Side-chain substitutions in a minibinder against Synechocystis sll1735

The target is the uncharacterized protein sll1735 from Synechocystis sp.

Target sequence: MPNIVEIAVSDERFSTLVTAVTAANLVDVLQSPGPFTVFAPTDTAFAKLPPGTITTLVQNIPQLARILTYHVVAGKFTQADLCRLSTVDSVEGSPIAIDCTEGFEVKNATVIIPDIEADNGIIHVIDNVILMG

Starting binder sequence: DHFPYNFEGVDKRELRKFKRELKRIKKRAKTVSEFRREFLRLTIRFVSRAKKAGDMNLAMQIVKFALFMAEHYFANGSKKEVDAAVDDFLNN

Predicted complex (target, then binder):
Amino acid sequence: MPNIVEIAVSDERFSTLVTAVTAANLVDVLQSPGPFTVFAPTDTAFAKLPPGTITTLVQNIPQLARILTYHVVAGKFTQADLCRLSTVDSVEGSPIAIDCTEGFEVKNATVIIPDIEADNGIIHVIDNVILMG
Amino acid sequence: DHFPYNFEGVDKRELRKFKRELKRIKKRAKTVSEFRREFLRLTIRFVSRAKKAGDMNLAMQIVKFALFMAEHYFANGSKKEVDAAVDDFLNN
């Protein structure tokens, strides 16, 4: 079973995410045993940001790392696990609001593909980049 | 359509090694998906090498090139278009 990084490298939807994680020095962390739950924005999700946003963020590694670690939760949380919670704490430290009333939403994003299993955790594919605050 | 290269101050030997591996991946990959996978693995490896060596500009140029390829070619590009973009990078 592939780890989180191997899944993201092999799936064409996550080119921007892999590049951002690489820029922020998070590849080794996300290959570690964890386990981790990752809310993974697609390239289409990143394209919803104002033009030039990700290029600017890779020039501010501390801020990029904060945003990326906001998408990461320590532990293995399925959709079923998350939908029992109103929030879950990110690795960044800020809470992520969970809303399963009409589907599966995390902060301002909809989970479009839940429960992708990796050998070191779970990936939930989301349709927007989520931000703290 | 055109990547704005800036290799000022980079370790030219490392850049040549990156370009050599990139050329090999371009030559061997039959599809955009195959190229993308091997290119991202190359990106991970060489960004790590550059940062460990203190060459932050080389790391940044590789990251920017990977973002450029993802934005313009990996979702909707043809292999021909990917190859042309790679050739442009290789020749600068």

All structures and binding outcomes described here are predicted by computation, and none has been measured.

Trial 1, T43I+H72N+E81D, is expected to leave binding about the same. On binder helix 2, residue 43 only grazes target T22, whether it is threonine or isoleucine. Binder positions 72 (helix 3) and 81 (helix 4) have no consistent target contact before or after. Binder I44 loses its contact with target T22 at no evident net cost, and the starting design remains the current lead.

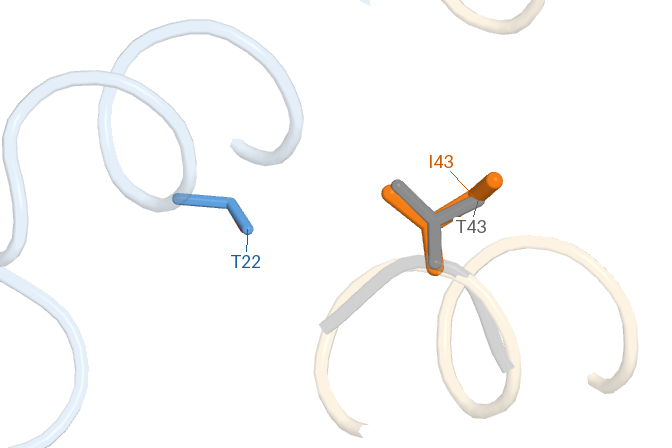
T43I is shown with target T22, with the old side chain in gray, the new one in orange and the target residue in blue. In every panel, a dashed line is a polar contact in that particular model; some don't hold up in repeat predictions, and the text doesn't count them.

Trial 2, R37L+R41V+M60W, is expected to hurt binding severely. In the current lead, R37 on helix 2 skims target V9 and S10, R41 rests on target V9, and M60 on helix 3 lies against target V58 and Q59. The variant cannot be placed reliably on the target. Tryptophan may be too bulky here, but its effect cannot be separated from the loss of the arginines.

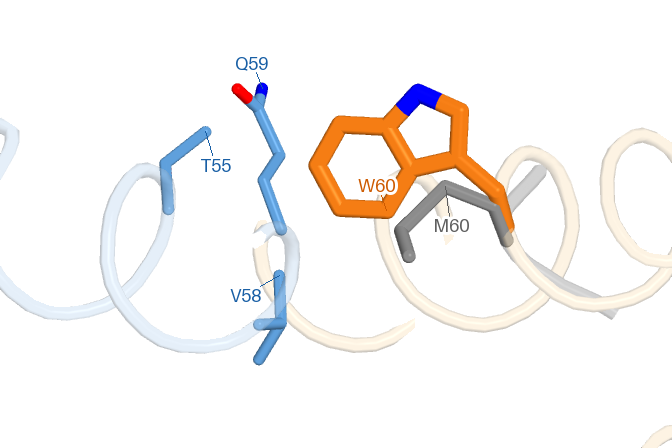
M60W is shown with target T55, V58 and Q59.

In trial 3, R37V+V63Y+L67P is also expected to hurt greatly. Binder R37 is peripheral, but on helix 3, V63 meets target A23 and V58, and L67 meets target T19 and V58. No dependable complex emerges after the change. Proline lacks a backbone amide hydrogen and could distort this helix, although the other substitutions may contribute.

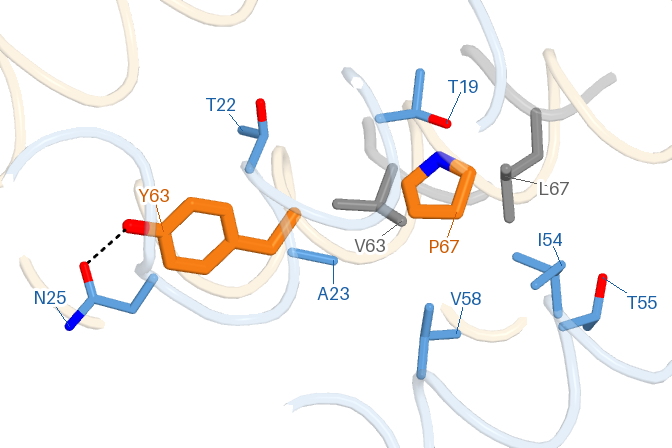
V63Y+L67P is shown with target residues including T19, A23 and V58.

Trial 4 makes the single substitution I44G, which is expected to hurt badly. From helix 2, binder I44 fits against target V18, T22 and V27, whereas glycine scarcely reaches T22. Binder L40, K51 and M60 also lose contacts, suggesting that filling this largely nonpolar patch helps seat both helices.

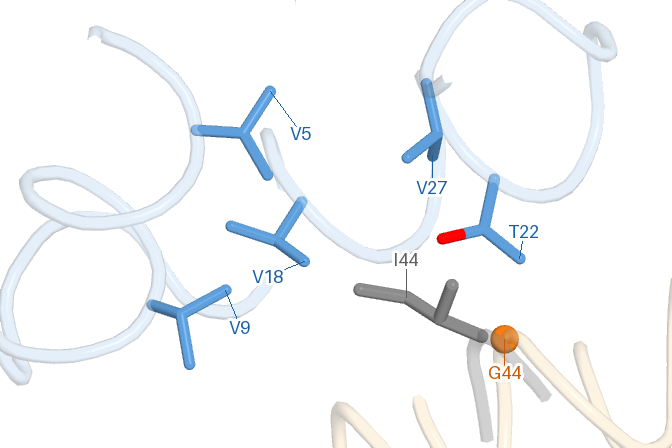
I44G is shown with target V5, V9, V18, T22 and V27.

Trial 5, I44L+V63I+A70I, is expected to hurt. Binder L44 retains target V27 but lets go of V18 and T22. On helix 3, I63 adds contacts with target T19 and T22, and I70 sits on target S15 as alanine did. Elsewhere, hydrogen bonds to target S10 appear, while binder L40 loses target V18. The branching of isoleucine may suit position 44 better than that of leucine, but this trial does not isolate it.

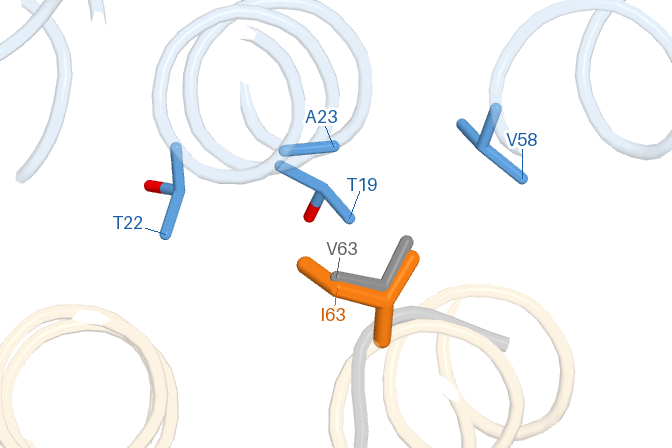
V63I is shown with target T19, T22, A23 and V58.

I44H, in trial 6, is expected to hurt by a wide margin. Histidine keeps target V27 but loses V18 and T22, and new contacts from binder H2 to target T55 and Q59 do not compensate. A flat, polar ring, like an absent side chain, appears to be a poor match for this patch.

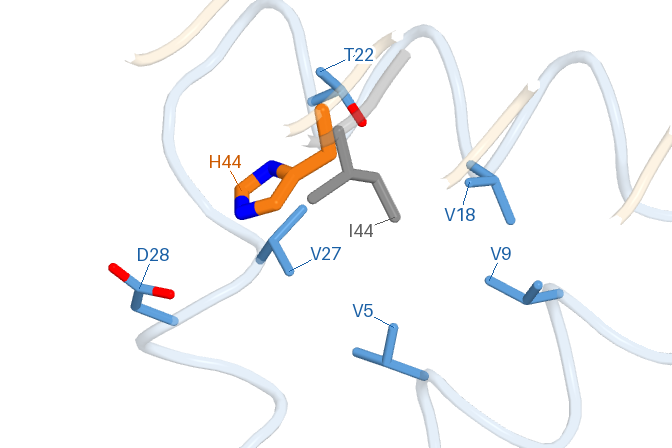
I44H is shown with target residues including V18, T22 and V27.

Trial 7, K64Q, is expected to help. The lysine on binder helix 3 lies against target Q59, whereas glutamine hydrogen bonds to the backbone of target T55. Binder L67 also gains contact with T55. The shorter, neutral side chain may let the helix settle more closely, and this variant becomes the current lead.

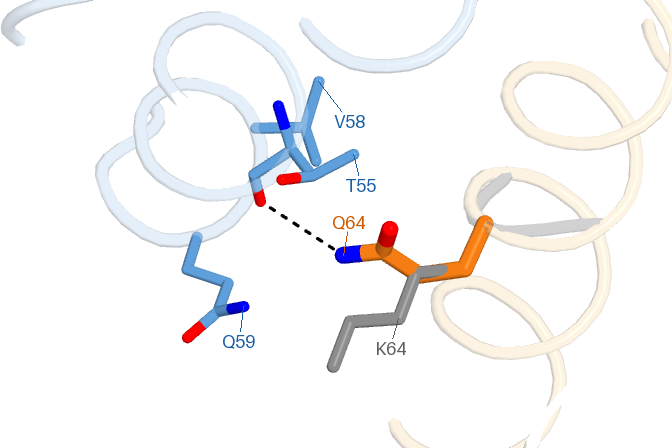
K64Q is shown with target T55, V58 and Q59.

In trial 8, R36N+I44N+K51S is expected to hurt severely. All three positions lie on binder helix 2. In the current lead, R36 hydrogen bonds to target S15 and the backbone of target A8, V9 and D11, while K51 bonds to target N25 and the backbone of target A23. The variant yields no trustworthy bound structure. Shorter side chains probably cannot span these distances, and asparagine puts a polar group at the nonpolar I44 site, but their individual costs are unknown.

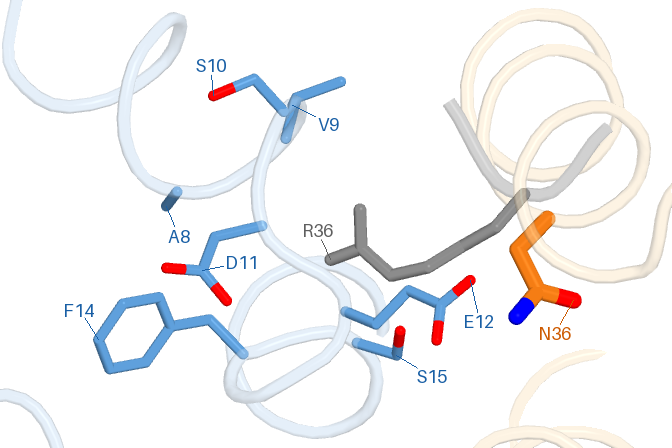
R36N is shown with target residues including A8, V9, D11, E12 and S15.

Little change is expected from A66T in trial 9. Both side chains touch target T19 from binder helix 3. Gains elsewhere, including a hydrogen bond from binder S33 to target E12, may be offset as binder L40 and A70 lose target S15. The substitution is not kept.

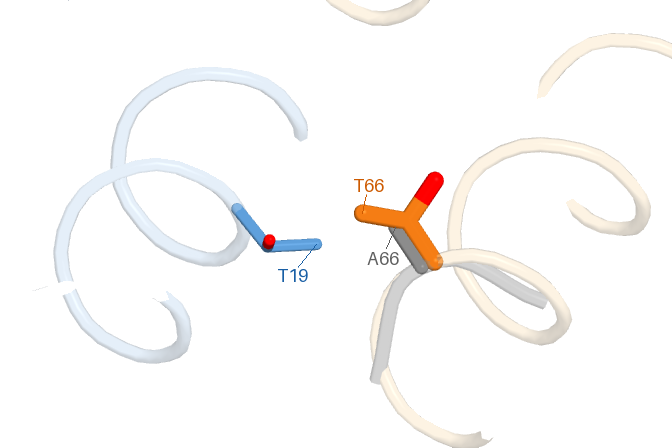
A66T is shown with target T19.

Trial 10, V63I alone, is expected neither to help nor to hurt. Isoleucine meets target A23 and V58 just as valine does, so its extra carbon finds no new partner. Binder K51 loses its packing against target N25, and the current lead stands.

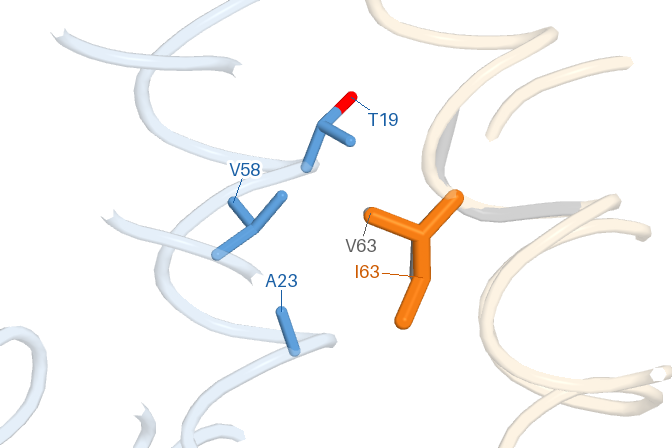
V63I is shown with target T19, A23 and V58.

Trial 11 introduces T43Y+M60Y+L67W, which is expected to hurt. Binder Y43 reaches target T19 and T22 and hydrogen bonds to the T19 backbone. Binder Y60 trades packing on target V58 and Q59 for a hydrogen bond to Q59, and W67 gains target T16 and A20 but loses T55. Meanwhile, binder V63 loses target V58, and Q64 loses its bond to target T55. The large rings seem to make their contacts at the expense of the existing fit of helix 3.

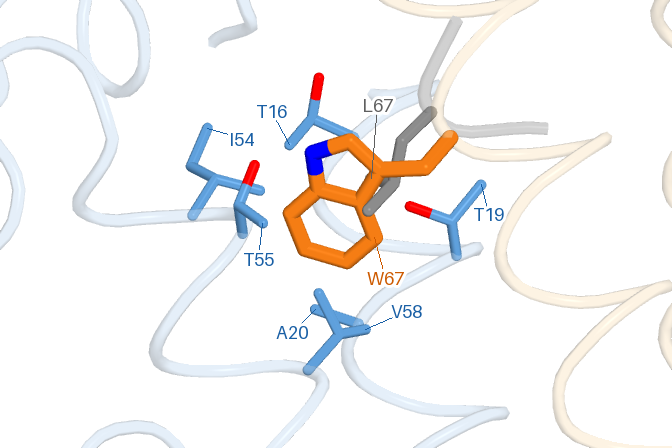
L67W is shown with target T16, T19, A20, I54, T55 and V58.

T43F+S48K+V63T, in trial 12, is likewise expected to hurt. Binder F43 settles against target T19 and T22, and K48, at a previously unengaged position on helix 2, forms a salt bridge with target D28. However, binder T63 keeps target V58 but not A23, and the bond from binder Q64 to target T55 is again lost. A hydroxyl at the nonpolar position 63 is a plausible cost, though it is not tested alone.

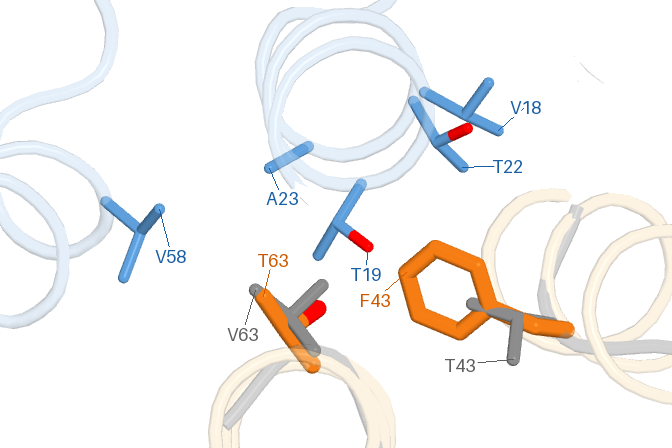
T43F+V63T is shown with target V18, T19, T22, A23 and V58.

Trial 13, T43I+V63I+A66S, is expected to help slightly. Binder I43 still only brushes target T22, and I63 retains target A23 and V58. Binder S66 keeps the alanine's contact with target T19 and adds a hydrogen bond to it. Because V63I alone makes little difference, this small hydroxyl is an appealing explanation, but a joint effect remains possible. All three substitutions enter the current lead.

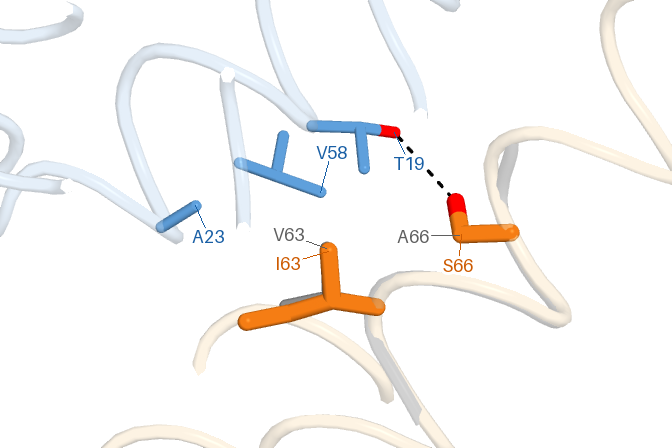
V63I+A66S is shown with target T19, A23 and V58.

In trial 14, V10I+R41L+Q64M is expected to help. Binder position 10, in a loop, has no lasting target contact in either form. Binder L41 rests on target V9, which the arginine in the current lead only skims, and R37 gains a hydrogen bond to target S10. Binder M64 gives up the backbone hydrogen bond but lies across target T55, V58 and Q59. Better nonpolar packing from both helices may explain the gain, although no single substitution can be credited. This variant becomes the current lead.

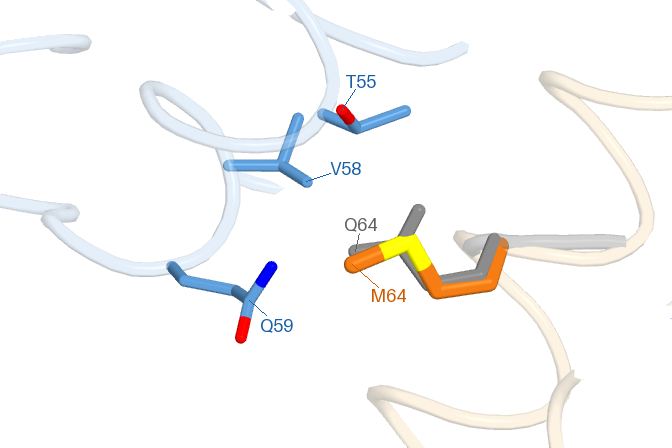
Q64M is shown with target T55, V58 and Q59.

Trial 15, I43Y+M56D+M60Q, is expected to make little difference. Binder Y43 again contacts target T19 and T22 and bonds to the T19 backbone, while position 56 on helix 3 stays unengaged. Binder Q60 hardly reaches target V58 and Q59, which methionine covers, and M64 also loses V58. Gains and losses may cancel, and the current lead is unchanged.

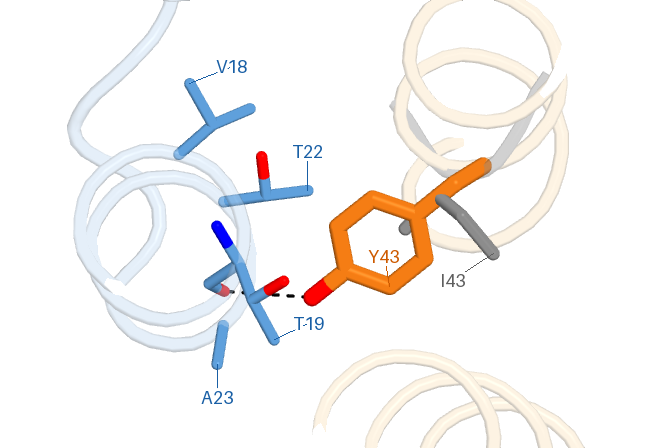
I43Y is shown with target V18, T19, T22 and A23.

I63Y, in trial 16, is expected to hurt. Tyrosine preserves the contacts with target A23 and V58 and adds a hydrogen bond to the V58 backbone, and binder S33 engages target E12. Yet binder M60 loses target V58, L40 loses target S15, and R37 loses its bond to target S10. The ring is probably too large to fit without shifting the interface, and it is not carried forward.

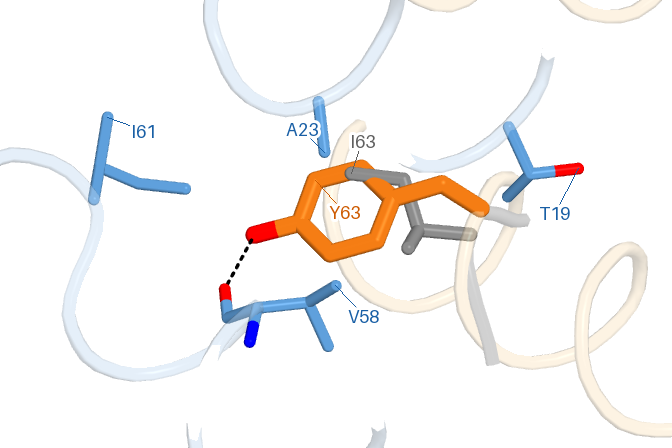
I63Y is shown with target T19, A23, V58 and I61.

The best design overall comes from trial 14 and differs from the start by V10I+R41L+T43I+V63I+K64M+A66S. It is predicted to bind far better than the starting design, and its interface is modelled with confidence.

Final binder sequence: DHFPYNFEGIDKRELRKFKRELKRIKKRAKTVSEFRREFLLLIIRFVSRAKKAGDMNLAMQIIMFSLFMAEHYFANGSKKEVDAAVDDFLNN

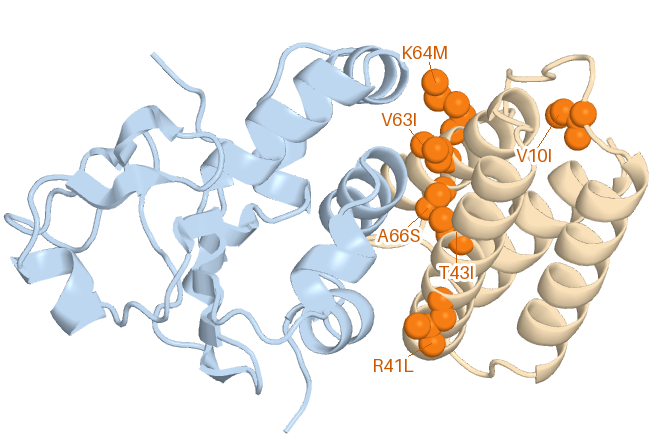
The whole final complex is shown with the target in pale blue, the binder in pale orange and the side chains that differ from the start as orange spheres.

Against this target, the predictions favor two helices with aliphatic side chains at the center of the interface and long polar ones at its edges. On binder helix 2, the clearest preference is for isoleucine at position 44, against target V18, T22 and V27. Binder L40, L41 and V47 extend that nonpolar surface. On either side, binder R36 hydrogen bonds to the target backbone at A8, V9 and D11, and binder K51 bonds to target A23 and N25. Both appear worth keeping, although neither is varied alone.

On binder helix 3, the predictions favor valine or isoleucine at 63, with M60, M64 and L67 covering the target surface around T55, V58 and Q59. Glutamine at 64 is also preferred to lysine, and position 66 accepts a small residue, with serine able to hydrogen bond to target T19. The predictions disfavor glycine or histidine at 44 and tyrosine at 63. Less certainly, because these occur only in combinations, they disfavor leucine or asparagine at 44, threonine at 63, proline at 67 and large aromatics at 60 or 67. An added hydrogen bond or salt bridge is not expected to help when the central packing is disturbed along with it.